The target, the bacterial protein-export chaperone SecB: MSIEQQDSPIFSIQKIYIKDISFENPNAPEIFTSAASQPKIEMNLGVTNRQLDEENWEVALKISVLARESESERVLFEIEVEQAGIFYIKNIPVEHIAPVLAVECPAIIFPYTRQIVSQLTVDGGFMPLLLEPFSFGAAYENSLKQQQAQQPLN

The starting design, a 63-residue minibinder: RRTRRDLLRALMDGEDDEAARIRQELEDAGVDPNVEMSLELELEVDEDGNITVTLEINITIQL

Here is the predicted structure of the unmutated complex.
Amino acid sequence: MSIEQQDSPIFSIQKIYIKDISFENPNAPEIFTSAASQPKIEMNLGVTNRQLDEENWEVALKISVLARESESERVLFEIEVEQAGIFYIKNIPVEHIAPVLAVECPAIIFPYTRQIVSQLTVDGGFMPLLLEPFSFGAAYENSLKQQQAQQPLN
Amino acid sequence: RRTRRDLLRALMDGEDDEAARIRQELEDAGVDPNVEMSLELELEVDEDGNITVTLEINITIQL
Repeated sequence: MSIEQQDSPIFSIQKIYIKDISFENPNAPEIFTSAASQPKIEMNLGVTNRQLDEENWEVALKISVLARESESERVLFEIEVEQAGIFYIKNIPVEHIAPVLAVECPAIIFPYTRQIVSQLTVDGGFMPLLLEPFSFGAAYENSLKQQQAQQPLN
Repeated sequence: RRTRRDLLRALMDGEDDEAARIRQELEDAGVDPNVEMSLELELEVDEDGNITVTLEINITIQL
């Protein structure tokens, strides 16, 4: 046991919630008579944060998905989901806050969002769209490398 | 044997050498890769000391 007490890092999930959700199936029912084709998926995933008070942060994960028939470019469906969590963060060094917000928090939110997207596609009458596993850690590190290559920090 | 999903997975994991190899294998097999991914990170500290981290990821893939 340590001789002196130190405040240990605290990280906890306070709430997970949907901020915005939409699904469009603009070419139903005619789209359902098409022969199976390989769909083209365009996806944007954004992670943002907002500090609510000294220890509490909202981290939001926004996913936009547009699926088209590859040859006709007719829209199969369009999905937007913004899902967020409130995270309590205390006794974590300031230099580690950015990766907690960009890696740990969205990694916790993403499985909820993946399920919503899959359910929306099924409810829309399509095969489930299962988002690939995503490493936010790898994405964060890769983004840092790109920034350093373009504009080195002093 | 390699697929567009394999390429996407390598890109998402930041394995640039593996991704380049998979892209070449797809092209050698006559398959248009049709997978693109981009990342953007923004780190800011405002005048009140608040930290803002924005990560944006764009993916296009033909399944």

The binder's second strand pairs with the SecB strand running from Ile41 to Asn49. Its first strand lies against the SecB helix carrying Ala139, Tyr140 and Leu144, and its first helix meets a SecB loop at Glu132 and Phe134. Every structure and binding effect described here is predicted by computation, not measured.

Problem: Binder leucine 39, against target Ala139, changes to isoleucine, and isoleucine 61, backbone-paired with target Ile41, to tyrosine. How does this variant compare with the start?

Solution: Predicted affinity rises sharply, and both changes are kept. Binder Ile39 holds the same contact, Tyr61 adds packing against target Ile41, and the first helix gains contacts with target Glu132 and Ser135. The aromatic ring may cover the hydrophobic strand better, though either change could be responsible.

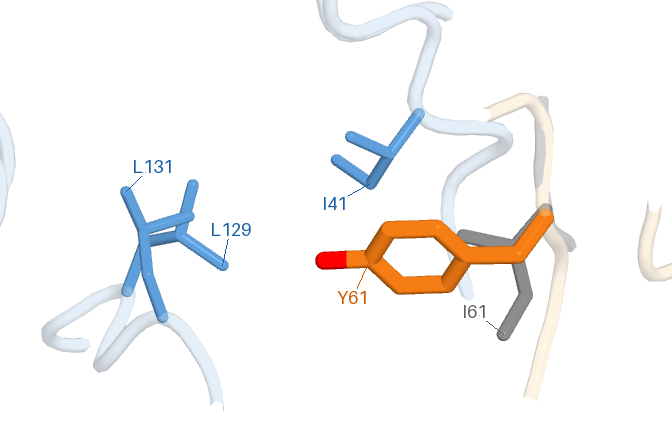
Isoleucine 61 to tyrosine, with the old side chain gray, the new one orange, and target Ile41, Leu129 and Leu131 blue. In every panel, a dashed line is a polar contact in that particular model; only those that persist from model to model count as bonds in the text.

Problem: Binder glutamate 36, without a stable contact, changes to asparagine, and isoleucine 59, paired with and packed against target Met43, to tyrosine. What happens?

Solution: The variant ranks far lower than the best design so far and yields no reliable complex. Tyrosine may be too bulky here, but there are no contacts to check.

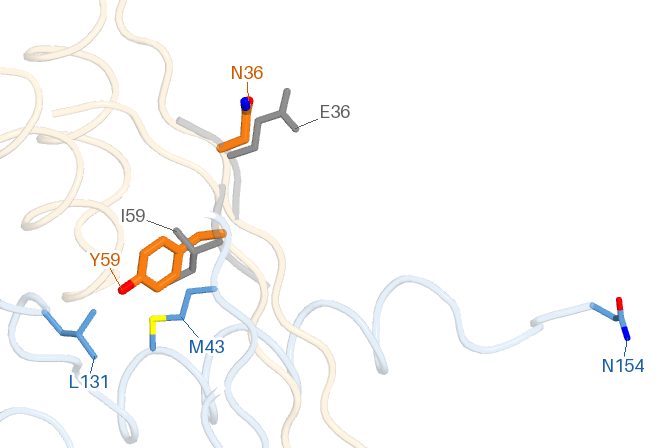
Isoleucine 59 to tyrosine and glutamate 36 to asparagine, with target Met43, Leu131 and Asn154.

Problem: What follows from changing binder leucine 8, against target Glu132, to glutamate, and glutamine 62, against target Lys40, to phenylalanine?

Solution: Predicted affinity falls steeply, and the binder cannot be placed with confidence. Repulsion between the new glutamate and target Glu132 is one possible cause.

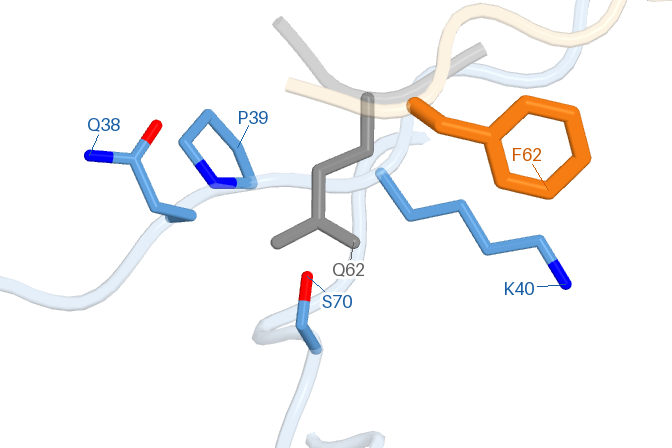
Glutamine 62 to phenylalanine, with target Gln38, Pro39, Lys40 and Ser70.

Problem: In the binder's second strand, isoleucine 51, touching target Ile97, changes to leucine, and threonine 60, touching target Glu42, to isoleucine. Does the ranking move?

Solution: It stays about level, and neither change is kept. Both contacts persist and binder Leu51 also reaches target Ala98, while binder Leu43 loses target Tyr140. The gain and loss may cancel.

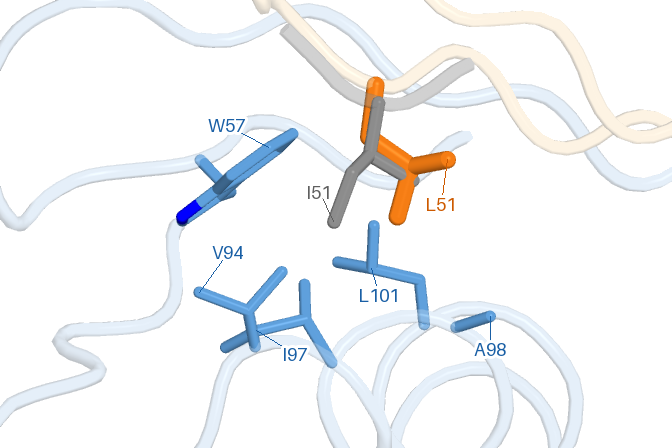
Isoleucine 51 to leucine, with target Trp57, Val94, Ile97, Ala98 and Leu101.

Problem: Binder leucine 43, a first-strand residue against target Tyr140, changes to isoleucine, and tyrosine 61, against target Ile41, to isoleucine. How does this fare?

Solution: It scores far below the best design so far. Binder Ile43 adds target Ala98, but Ile61 keeps only its backbone pairing, and the first helix loses packing on target Glu132. Removing the ring is the likelier cause.

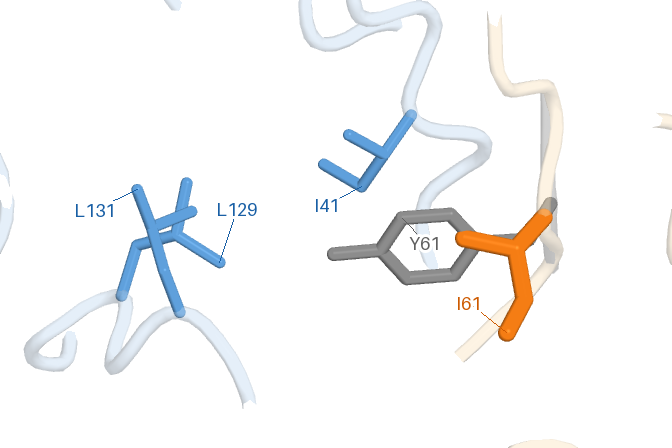
Tyrosine 61 to isoleucine, with target Ile41, Leu129 and Leu131.

Problem: Binder glycine 14, in a loop grazing target Ala138 and Asn142, changes to glutamate, and leucine 55, paired with and packed against target Val47, to tryptophan. What results?

Solution: The variant underperforms badly in silico, with no dependable binding arrangement. Tryptophan may crowd the interface, or the loop may need glycine's flexibility.

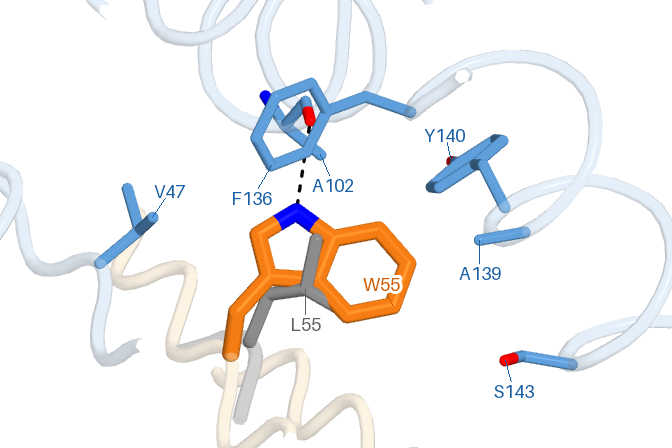
Leucine 55 to tryptophan, with target Val47, Ala102, Phe136, Ala139, Tyr140 and Ser143.

Problem: Binder asparagine 58, hydrogen-bonded to target Asn44, changes to tyrosine, and tyrosine 61, against target Ile41, to isoleucine. Where does this rank?

Solution: It ranks far lower. Binder Tyr58 trades the hydrogen bond for packing, and the first helix again loses packing on target Glu132. Both variants that remove binder Tyr61 drop, suggesting that it matters, although here Ile61 does pack against target Ile41.

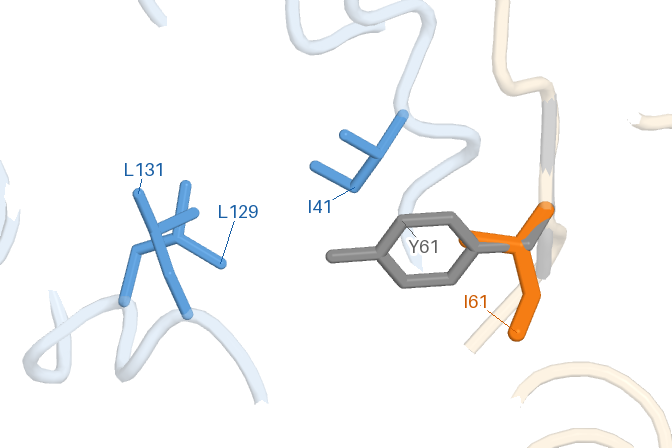
Tyrosine 61 to isoleucine, beside target Ile41, Leu129 and Leu131.

Problem: What if binder glutamate 56, hydrogen-bonded to target Asn44, and isoleucine 59, against target Met43, both change to valine?

Solution: Predicted affinity falls. Binder Val56 and Asn58 both lack their bonds to target Asn44, while Val59 stays on target Met43. The double loss, or the smaller side chain at 59, may be responsible.

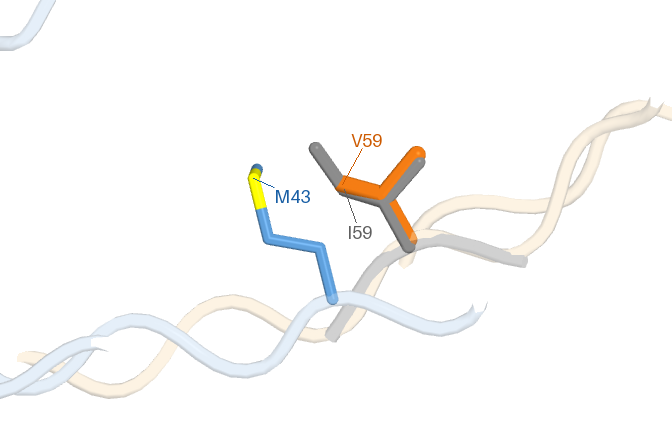
Isoleucine 59 to valine, with target Met43.

Problem: Binder valine 53, nestled among target Ala98, Leu101 and Ala102, changes to asparagine, and the terminal leucine 63, grazing target Gln38, to histidine. What is the effect?

Solution: The variant scores far below the best design so far. The binder shifts, its Asn53 makes only glancing contact, and its His63 pairs with target Pro39. A polar amide probably suits the hydrophobic patch poorly.

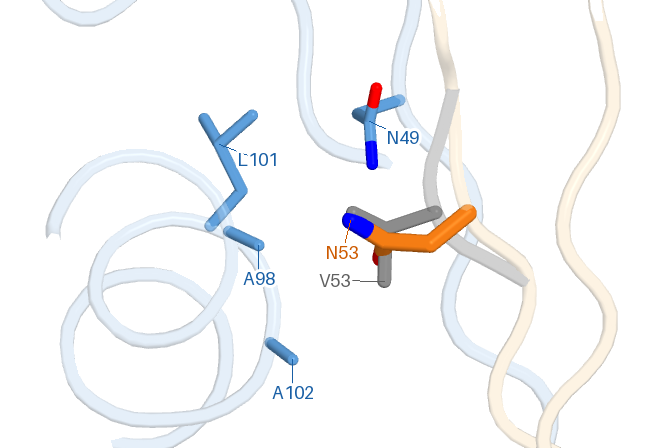
Valine 53 to asparagine, with target Asn49, Ala98, Leu101 and Ala102.

Problem: Binder aspartate 13, a first-helix residue skimming target Pro133, Ser135 and Ala138, changes to alanine, and leucine 43, against target Tyr140, to isoleucine. How does the pair do?

Solution: It outperforms the best design so far in silico and is carried forward. Binder Ala13 remains peripheral, while Ile43 spans target Ala98 and Tyr140. That extra packing may help, as may alanine's preference for helices. The earlier drop with binder Ile43 now points more firmly to losing Tyr61.

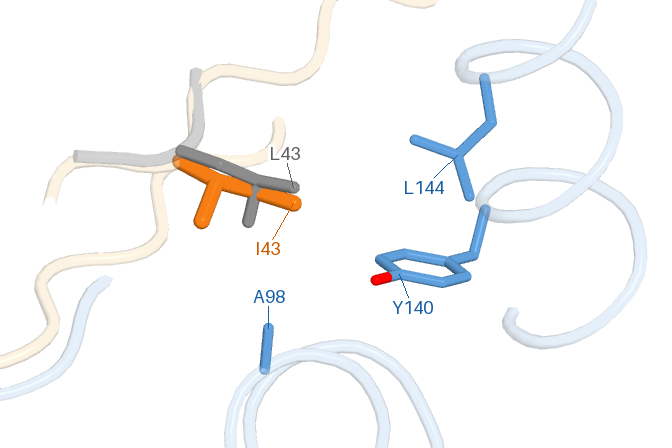
Leucine 43 to isoleucine, with target Ala98, Tyr140 and Leu144.

Problem: Binder aspartate 16, a second-helix residue hydrogen-bonded to target Asn142, changes to tyrosine, and isoleucine 59, against target Met43, to leucine. What happens?

Solution: Predicted affinity rises, and both changes are kept. Binder Tyr16 lies on target Ala138 and Asn142 and hydrogen-bonds to the backbone of Ala139, while binder Leu59 retains the old contacts. Tyrosine's combination of ring and hydroxyl is a plausible explanation, though it is not tested alone.

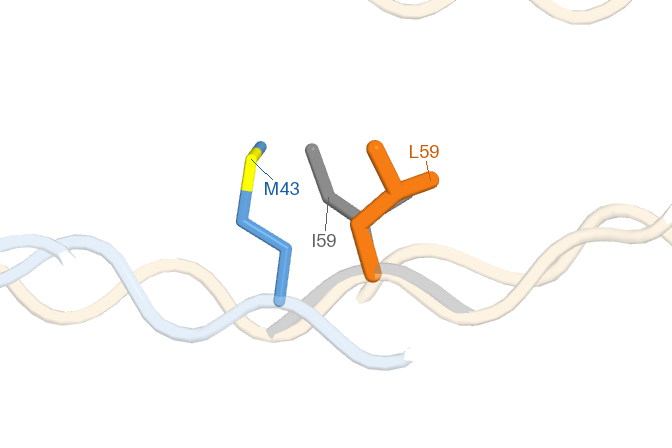
Isoleucine 59 to leucine, with target Met43.

Problem: Binder methionine 37, brushing target Phe134, changes to alanine, and leucine 63, brushing target Gln38, to lysine. How does the variant compare?

Solution: It ranks far lower. Binder Ala37 has no stable contact, while Lys63 pairs with target Pro39 and packs against Pro39 and Ile41. These contacts do not explain so large a drop.

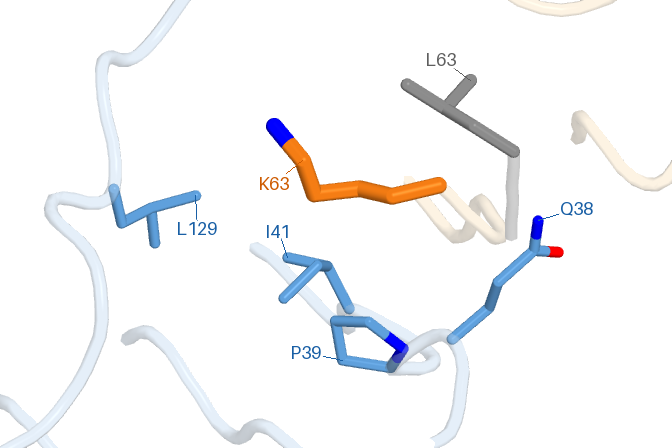
Leucine 63 to lysine, with target Gln38, Pro39, Ile41 and Leu129.

Problem: Binder glutamate 56, bonded to target Asn44, changes to threonine, and glutamine 62, contacting target Gln38, Lys40 and Ser70, to tryptophan. What follows?

Solution: Predicted affinity is essentially unchanged, and neither change is kept. Binder Thr56 loses the bond, and Trp62 packs against the same neighbors without bonding to target Ser70. Both positions appear tolerant.

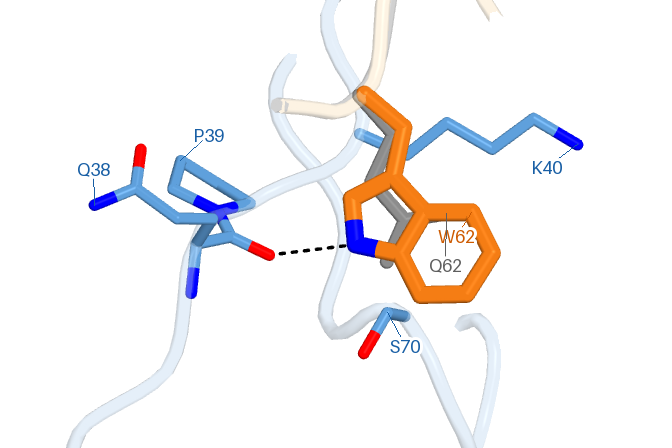
Glutamine 62 to tryptophan, with target Gln38, Pro39, Lys40 and Ser70.

Problem: Binder valine 53, against target Ala98 and Leu101, changes to arginine, and glutamate 56, bonded to target Asn44, to histidine. Where does this land?

Solution: It scores below the best design so far. Binder Arg53 finds no lasting contact, His56 only grazes target Leu45, and the first strand loses packing on target Tyr140 and Leu144. A long, charged side chain probably cannot settle where valine sits.

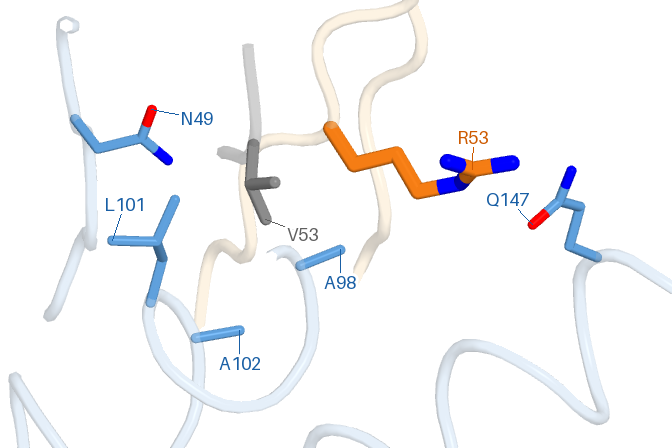
Valine 53 to arginine, with target Asn49, Ala98, Leu101, Ala102 and Gln147.

Problem: What comes of changing binder leucine 59, against target Met43, to methionine, and leucine 63, grazing target Gln38, to histidine?

Solution: The variant underperforms in silico. Binder Met59 keeps its contacts, His63 engages target Pro39, Ile41 and Leu129, and binder Gln62 loses target Lys40. The cause is unclear, but a backbone bond to target Pro39 again accompanies a lower rank.

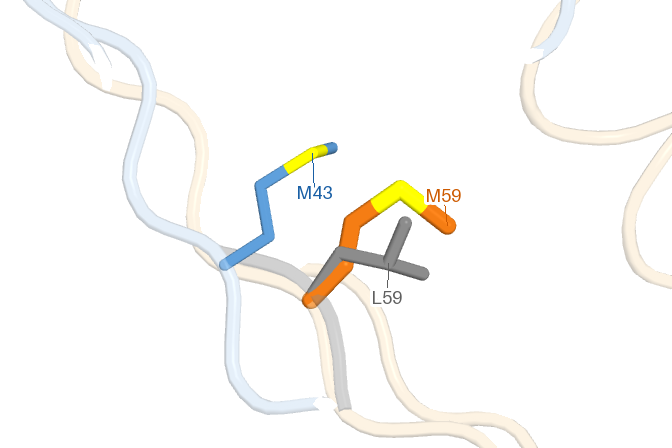
Leucine 59 to methionine, with target Met43.

Problem: Binder glutamate 56, bonded to target Asn44, changes to lysine, and leucine 59, against target Met43, to isoleucine. Does predicted affinity respond?

Solution: It holds about steady, and the variant is set aside. Binder Lys56 only brushes target Leu45, Ile59 keeps its contacts, and binder Asn58 gains a bond to target Glu42. The glutamate's hydrogen bond seems dispensable.

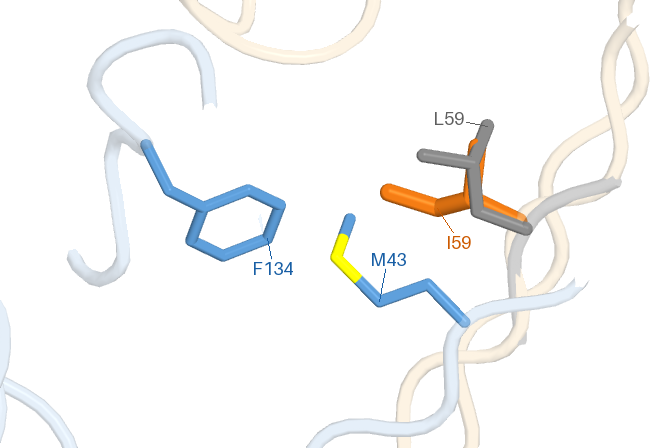
Leucine 59 to isoleucine, with target Met43 and Phe134.

Problem: Binder leucine 59, against target Met43, changes to isoleucine, and glutamine 62, contacting target Gln38, Lys40 and Ser70, to glutamate. How does this fare?

Solution: It ranks about the same and is not kept. Binder Ile59 preserves its contacts, and Glu62 loses only the bond to target Gln38. Leucine and isoleucine look interchangeable at 59.

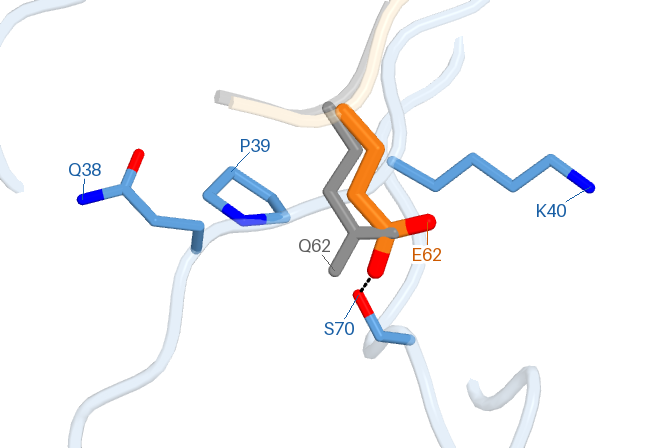
Glutamine 62 to glutamate, with target Gln38, Pro39, Lys40 and Ser70.

Problem: Binder leucine 41, against target Tyr140, Ser143 and Leu144, changes to arginine, and leucine 59, against target Met43, to glutamate. What is the result?

Solution: Predicted affinity falls sharply. Both new residues keep those neighbors, though binder Tyr16 loses its bond to target Ala139. The likely cost is stripping water from charged groups to set them against largely hydrophobic surfaces.

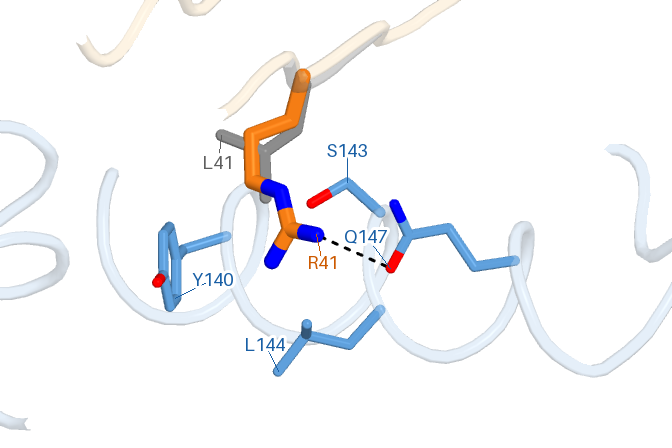
Leucine 41 to arginine, with target Tyr140, Ser143, Leu144 and Gln147.

The best design overall ranks far higher than the start and carries Ala13, Tyr16, Ile39, Ile43, Leu59 and Tyr61: RRTRRDLLRALMAGEYDEAARIRQELEDAGVDPNVEMSIELEIEVDEDGNITVTLEINLTYQL

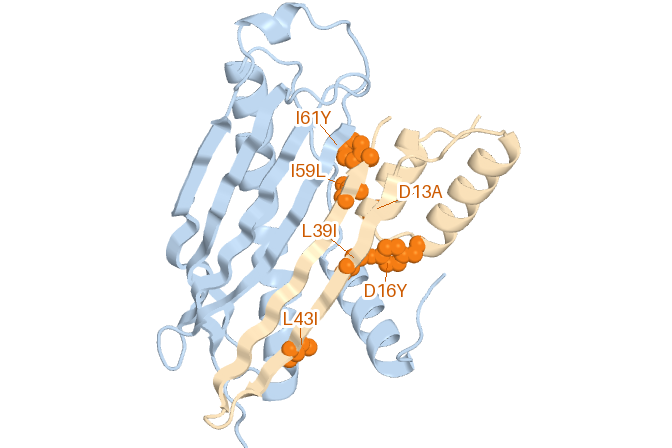
The final complex, with SecB pale blue, the binder pale orange and side chains that differ from the start as orange spheres.

The predictions favor a binder strand that pairs with SecB's backbone and presents hydrophobic side chains at alternating positions from 51 to 61. These include valine at 53 against target Ala98 and Leu101, leucine or isoleucine at 59 against target Met43, and tyrosine at 61 against target Ile41. They also favor aliphatic residues at binder positions 39, 41 and 43 and tyrosine at 16 along the target helix around Tyr140, with binder Leu8, Arg9 and Met12 meeting target Glu132. Binder positions 56 and 62 accept several side chains.

Because the changes come in pairs, each of these preferences is an inference. The predictions favor keeping charged or strongly polar residues out of binder positions 8, 41, 53 and 59, avoiding large aromatics at 55 and 59, and leaving Leu63 alone, since every variant that adds contacts there ranks lower.